Side-chain swaps in a minibinder against Nocardia NIPSNAP

The target was NIPSNAP from Nocardia.

Target sequence: MTTTVTVIDEIAVPRERVEEWSRRWRSDYLPGAGDRGMRVIRQCRGFTSADTVTLLIQWELPGIYEFYRMRAAAGADDGVSRFWQWTDSLAVARSRRVLEEVR

Starting binder sequence: GLSEAEFRKVATKAIRSVFKYHGVGLSPKLEKAVLEFTLKLRKGAMDAQPIDDPEEQREDLKKFVEFVAGMAVKAIKAQ

All structures and binding outcomes here were computed by a model, and none was measured.

Variant 1. Scored L41Y. Predicted verdict: about neutral. Leu41, on the binder's second helix, lay against target Gly75 and Ala76, and tyrosine kept both contacts. These small residues apparently left room for a ring without rewarding it. The starting design remained the current lead.

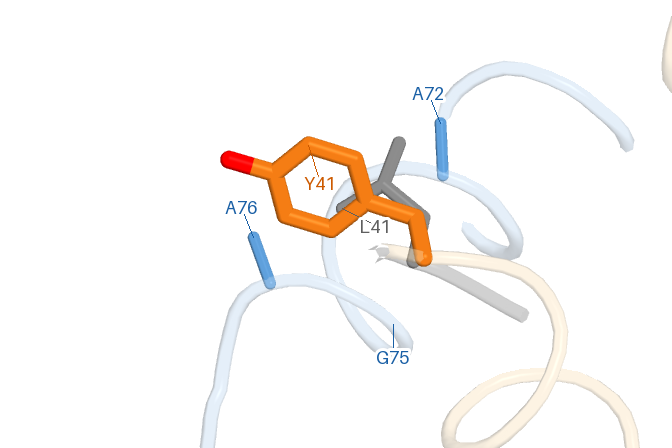
L41Y beside target Ala72, Gly75 and Ala76, with the old side chain gray, the new one orange and target residues blue. Throughout, dashed lines are the polar contacts of just the one model drawn; the text goes by what most predictions agree on, which may be fewer bonds.

Variant 2. When A48I and F67D were introduced, the verdict for predicted binding was severe impairment. Binder Ala48 had rested on target Trp84 and made a backbone hydrogen bond to Arg94, while Phe67, on the binder's third helix, had covered target Tyr65, Tyr68 and Arg69. The variant could not be placed reliably on the target. Crowding at position 48 or a charge replacing the ring at 67 could each have been responsible, and neither swap was kept.

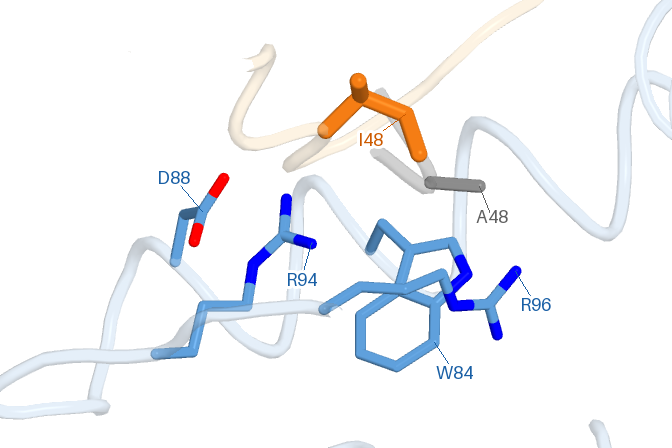
A48I near target Trp84, Asp88, Arg94 and Arg96, with the variant laid onto the earlier design's pose.

Variant 3. Note on D47I: predicted binding went up sharply. Asp47, on the binder's second helix, had hydrogen-bonded to target Ser81. Isoleucine instead packed against target Ser81 and Gln85 and kept the backbone hydrogen bond to Arg94. Binder Phe67 also reached target Ala72, while binder Leu41 and Pro50 lost touch with target Gly75 and Arg94, respectively. Polar residues still offer carbon surface, and isoleucine probably covered it without the cost of stripping water from a charge. This variant became the current lead.

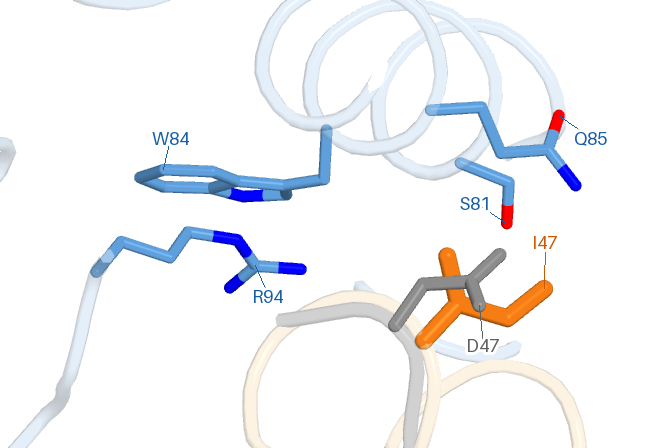
D47I with target Ser81, Trp84, Gln85 and Arg94.

Variant 4. Swapped into the current lead, F7Q and Y21K greatly boosted predicted binding. Both sat on the binder's first helix, with no lasting target contact before or after. Elsewhere, binder Gln49 settled against target Arg71, and binder Arg42 came near that same positive charge. These contacts did not readily explain so large a gain. Both swaps were carried forward.

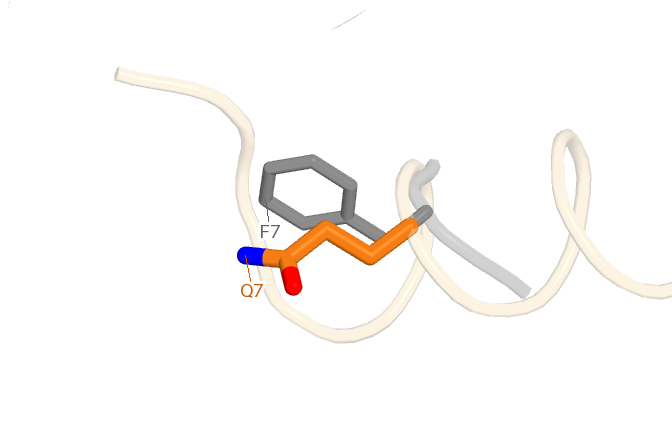
F7Q, with no target residue close enough to be drawn.

Variant 5. Scored I47E with F67L. Predicted verdict: a large loss. Binder Glu47 hydrogen-bonded to target Ser81 and Gln85 but no longer packed against Gln85. Binder Leu67 reached only target Tyr65, giving up Tyr68, Arg69 and Ala72. The new hydrogen bonds seemingly could not make up for the lost packing, though the cost could not be divided between the swaps. Both were dropped.

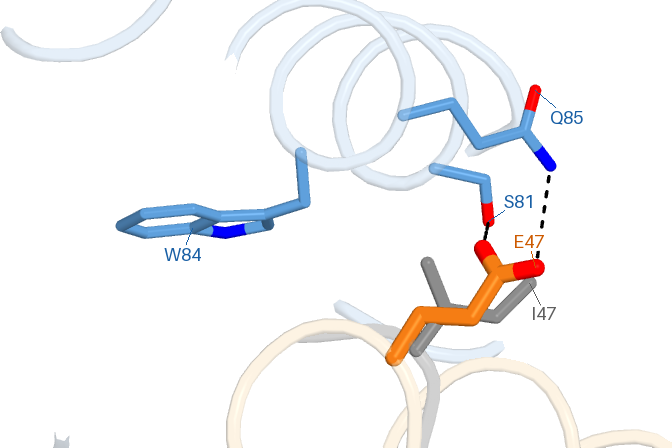
I47E with target Ser81, Trp84 and Gln85.

Variant 6. With L41P and A48E introduced, the computed verdict for binding was heavy impairment. The binder shifted on the target, and its residue 41 moved from target Ala76 to Tyr68. Binder Glu48 only grazed target Arg94 and Arg96, without alanine's Trp84 contact or backbone hydrogen bond, and binder Ala45 left target Arg71. Proline may have distorted the second helix, or glutamate may not have fitted alanine's space. The current lead stood.

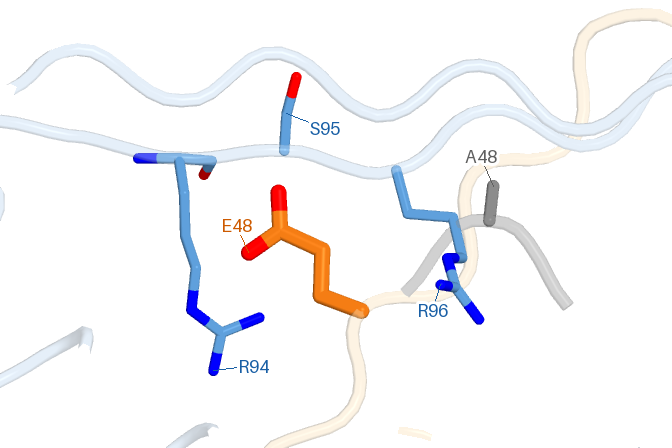
A48E near target Arg94, Ser95 and Arg96, with the old binder laid onto the new pose.

Variant 7. Note on D60I and F67W: modelled binding went down steeply. Asp60, on the binder's third helix, had formed a salt bridge with target Arg71 and a hydrogen bond to Tyr68, neither of which an isoleucine side chain can make. Tryptophan may also have been too bulky for the site of binder Phe67. No dependable binding position emerged to check either idea, and the pair was discarded.

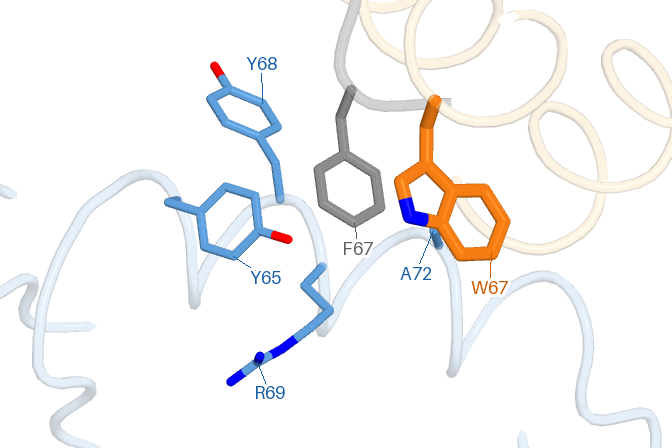
F67W with target Tyr65, Tyr68, Arg69 and Ala72.

Variant 8. Placed in the current lead, I47R badly impaired predicted binding. Binder Arg47 kept the contact with target Gln85 and the backbone hydrogen bond to Arg94 but lost Ser81. Binder Gln49 also came off target Arg71, and binder Phe64 off target Tyr68. The long, charged side chain probably seated poorly and loosened the interface beyond its own site. Ile47 stayed.

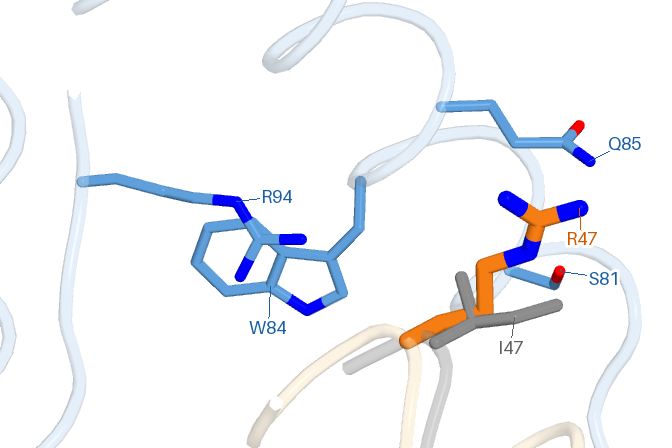
I47R with target Ser81, Trp84, Gln85 and Arg94.

Variant 9. Scored I47M. Predicted verdict: loss. Methionine kept isoleucine's contacts with target Ser81, Gln85 and Arg94. Binder Gln49 gained a hydrogen bond to target Arg71, while binder Asp60 lost its own to target Tyr68. Being nonpolar was apparently not enough, and the stiffer, branched isoleucine may have fitted more snugly. The current lead was unchanged.

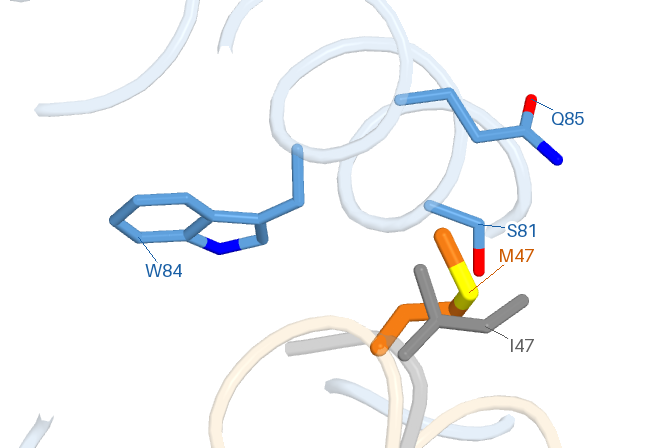
I47M with target Ser81, Trp84 and Gln85.

Variant 10. Once I47P and K63L were introduced, the verdict for predicted binding was severe impairment. The model found no trustworthy arrangement of the complex. Proline lacks the amide hydrogen that a helix uses, so it may have disturbed the binder backbone that bonded to target Arg94. Lys63, on the binder's third helix, had lain against target Tyr68, and its replacement could also have contributed. Neither swap was retained.

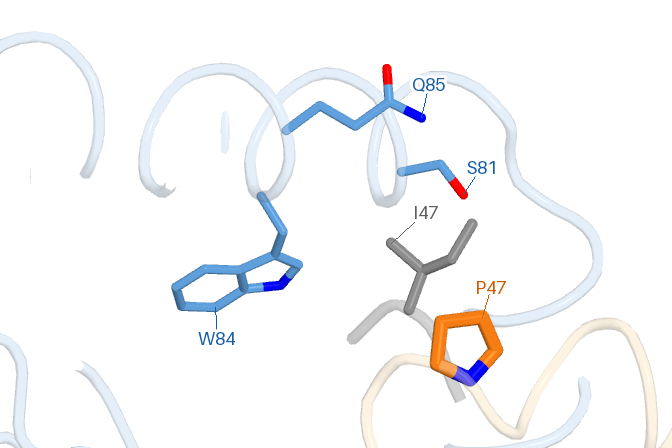
I47P with target Ser81, Trp84 and Gln85.

Variant 11. Note on G44N and M46Y: computed binding fell a long way. Gly44, on the binder's second helix, had only brushed target Gly75 and Ser81, whereas asparagine pressed against Gly75 and hydrogen-bonded to its backbone. Binder residue 46 skimmed target Arg71 both before and after. The added contacts did not explain the loss, although a side chain at 44 might have crowded a close approach between helices. The pair was set aside.

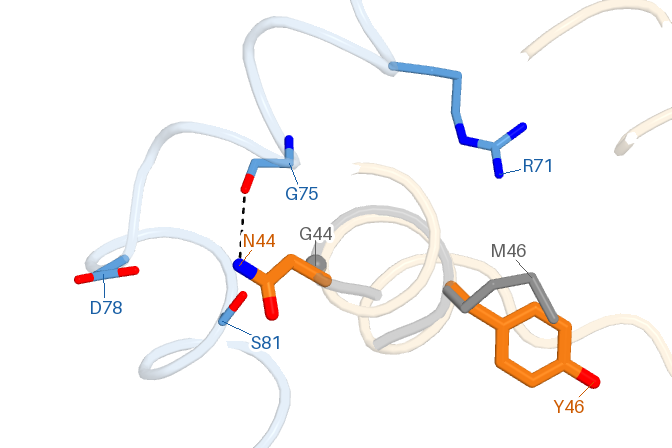
G44N and M46Y with target Arg71, Gly75, Asp78 and Ser81.

Variant 12. Swapped into the current lead, F67R impaired predicted binding. Binder Phe67 had spanned target Tyr65, Tyr68, Arg69 and Ala72, but arginine held on to Tyr68 alone. This single swap suggested that the patch preferred a flat, nonpolar phenyl ring, in keeping with the paired variants that put aspartate, leucine or tryptophan there. Phe67 stayed.

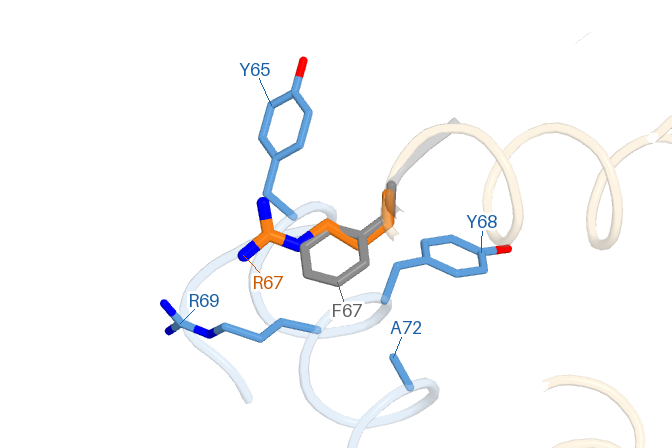
F67R with target Tyr65, Tyr68, Arg69 and Ala72.

Variant 13. Scored R42Y with V65S. Predicted verdict: gain. Arg42, on the binder's second helix, had held a positive charge close to target Arg71, and the neutral tyrosine made only glancing contact there. Position 65, on the binder's third helix, had no persistent target contact as valine or serine. Relief of charge repulsion was a plausible cause, but neither swap was tested alone. This variant became the current lead.

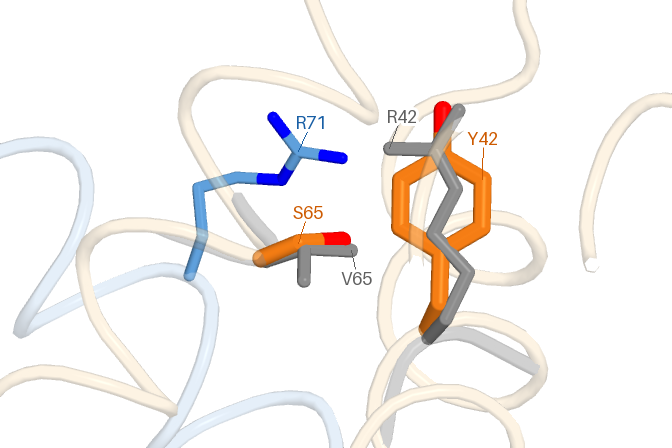
R42Y and V65S with target Arg71.

Variant 14. When M46R and I47A were introduced, the modelled verdict for binding was impairment. Binder residue 46 made no stable target contact in either form. Binder Ala47 kept target Ser81 and the backbone hydrogen bond to Arg94 but fell short of Gln85, and binder Gln49 traded packing for a hydrogen bond at target Arg71. The shorter side chain at 47 may have been costly, though an effect of the new charge could not be excluded. Both swaps were dropped.

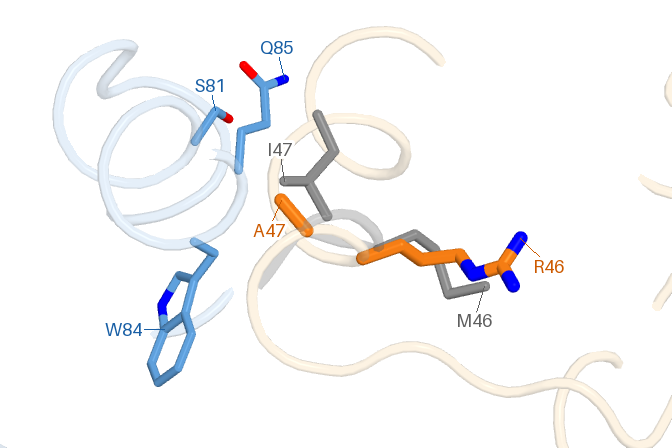
I47A and M46R with target Ser81, Trp84 and Gln85.

Variant 15. Note on L41Y and K63Y: predicted binding went down. Binder residue 41 still met target Ala76, and binder residue 63 still met target Tyr68, so the contacts offered no explanation. L41Y alone had been about neutral in the starting design, which pointed tentatively to K63Y, but the background had since changed. The current lead held.

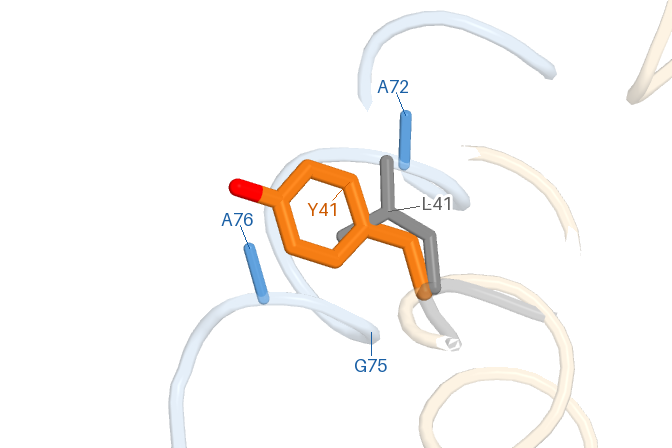
L41Y with target Ala72, Gly75 and Ala76.

Variant 16. Added to the current lead, L41K and P50V strongly impaired modelled binding. Binder Lys41 stayed on target Ala76, bringing a charged residue to a nonpolar spot. In the binder's loop, Pro50 had been back against target Arg94, but valine found no lasting contact, and neighbouring Gln49 slipped off target Arg71. The charge, a reshaped loop or both could have caused the drop. Neither swap was kept.

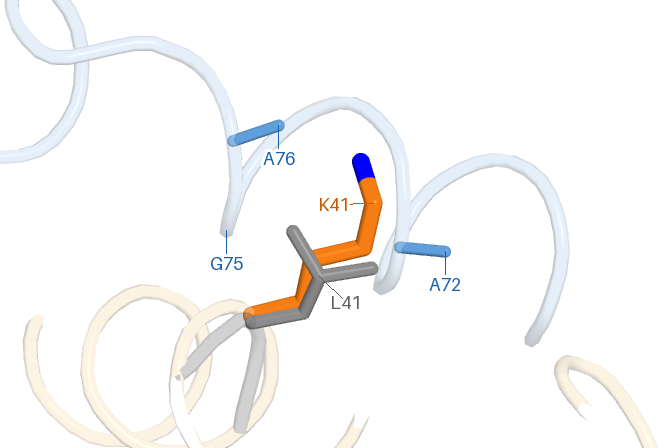
L41K with target Ala72, Gly75 and Ala76.

Variant 17. Scored L41F with F64Y. Predicted verdict: a large loss. Binder Phe41 touched target Gly75 as well as Ala76, and Tyr64, on the binder's third helix, kept phenylalanine's contacts with target Tyr68, Arg71 and Ala72. However, binder Ala45 lost target Arg71, and binder Asp60 lost its hydrogen bond to target Tyr68. Since position 41 had tolerated a ring before, the added hydroxyl at 64 was the likelier cause, though it was not isolated. The pair was discarded.

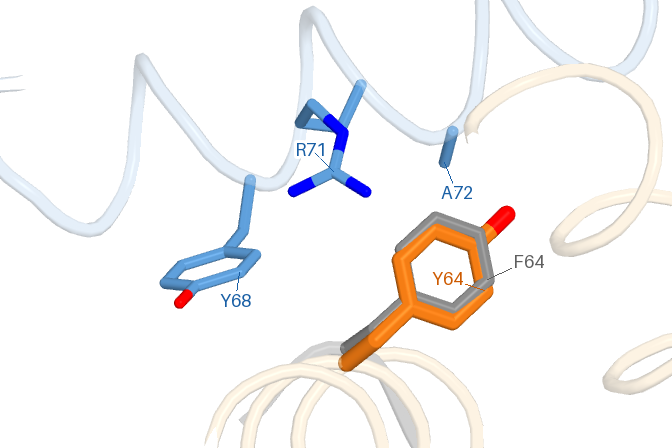
F64Y with target Tyr68, Arg71 and Ala72.

Variant 18. With I47A and K63E introduced, the verdict for predicted binding was impairment. Binder Ala47 again failed to reach target Gln85. Binder Glu63 stayed against target Tyr68 despite the reversed charge, and binder Gln49 gained a hydrogen bond to target Arg71. Both alanine variants at 47 thus lost ground, which suggested, without proving, that the packing on target Gln85 mattered. The current lead remained.

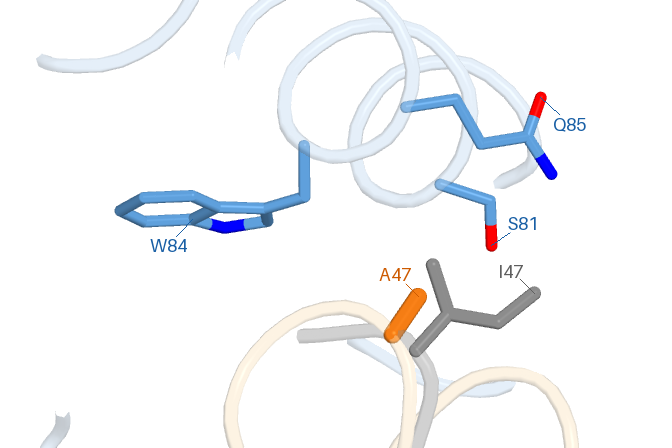
I47A with target Ser81, Trp84 and Gln85.

The best design overall was variant 13, carrying F7Q, Y21K, R42Y, D47I and V65S. Its predicted binding was far better than that of the start, and its interface was modelled with confidence.

Final binder sequence: GLSEAEQRKVATKAIRSVFKKHGVGLSPKLEKAVLEFTLKLYKGAMIAQPIDDPEEQREDLKKFSEFVAGMAVKAIKAQ

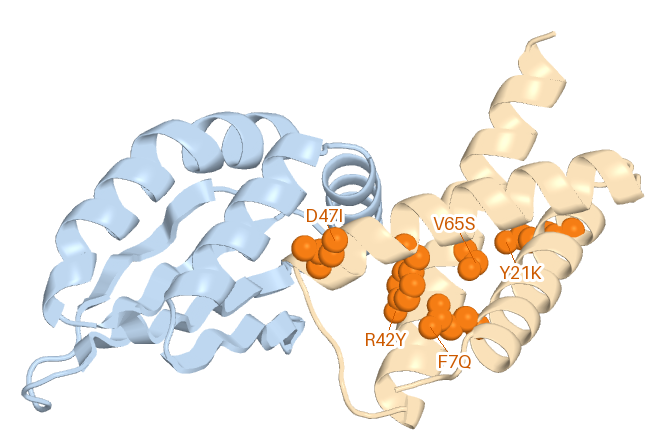
The whole final complex, with the target pale blue, the binder pale orange and the side chains that differ from the start as orange spheres.

The predictions favored a binder that gripped this target with its second and third helices and the loop between them. The clearest preferences were for isoleucine at binder position 47, covering target Ser81 and Gln85, and phenylalanine at 67, spread over target Tyr65, Tyr68, Arg69 and Ala72. The favored design also kept a small Ala48 against target Trp84, with backbone hydrogen bonds from 47 and 48 to target Arg94. Its aromatic Phe64 and acidic Asp60 both engaged target Tyr68 and Arg71, and binder Leu41, Ala45, Gln49, Pro50 and Lys63 supplied the surrounding packing. On paired evidence only, the predictions favored polar residues at binder positions 7 and 21, and a neutral residue at 42, near target Arg71, together with serine at 65.

Single swaps argued against a charge at binder position 47, methionine there, and arginine at 67. Paired swaps argued, less certainly, against proline in the second helix, larger residues at 44 and 48, a hydroxyl on the ring at 64, and giving up binder Pro50 or Asp60.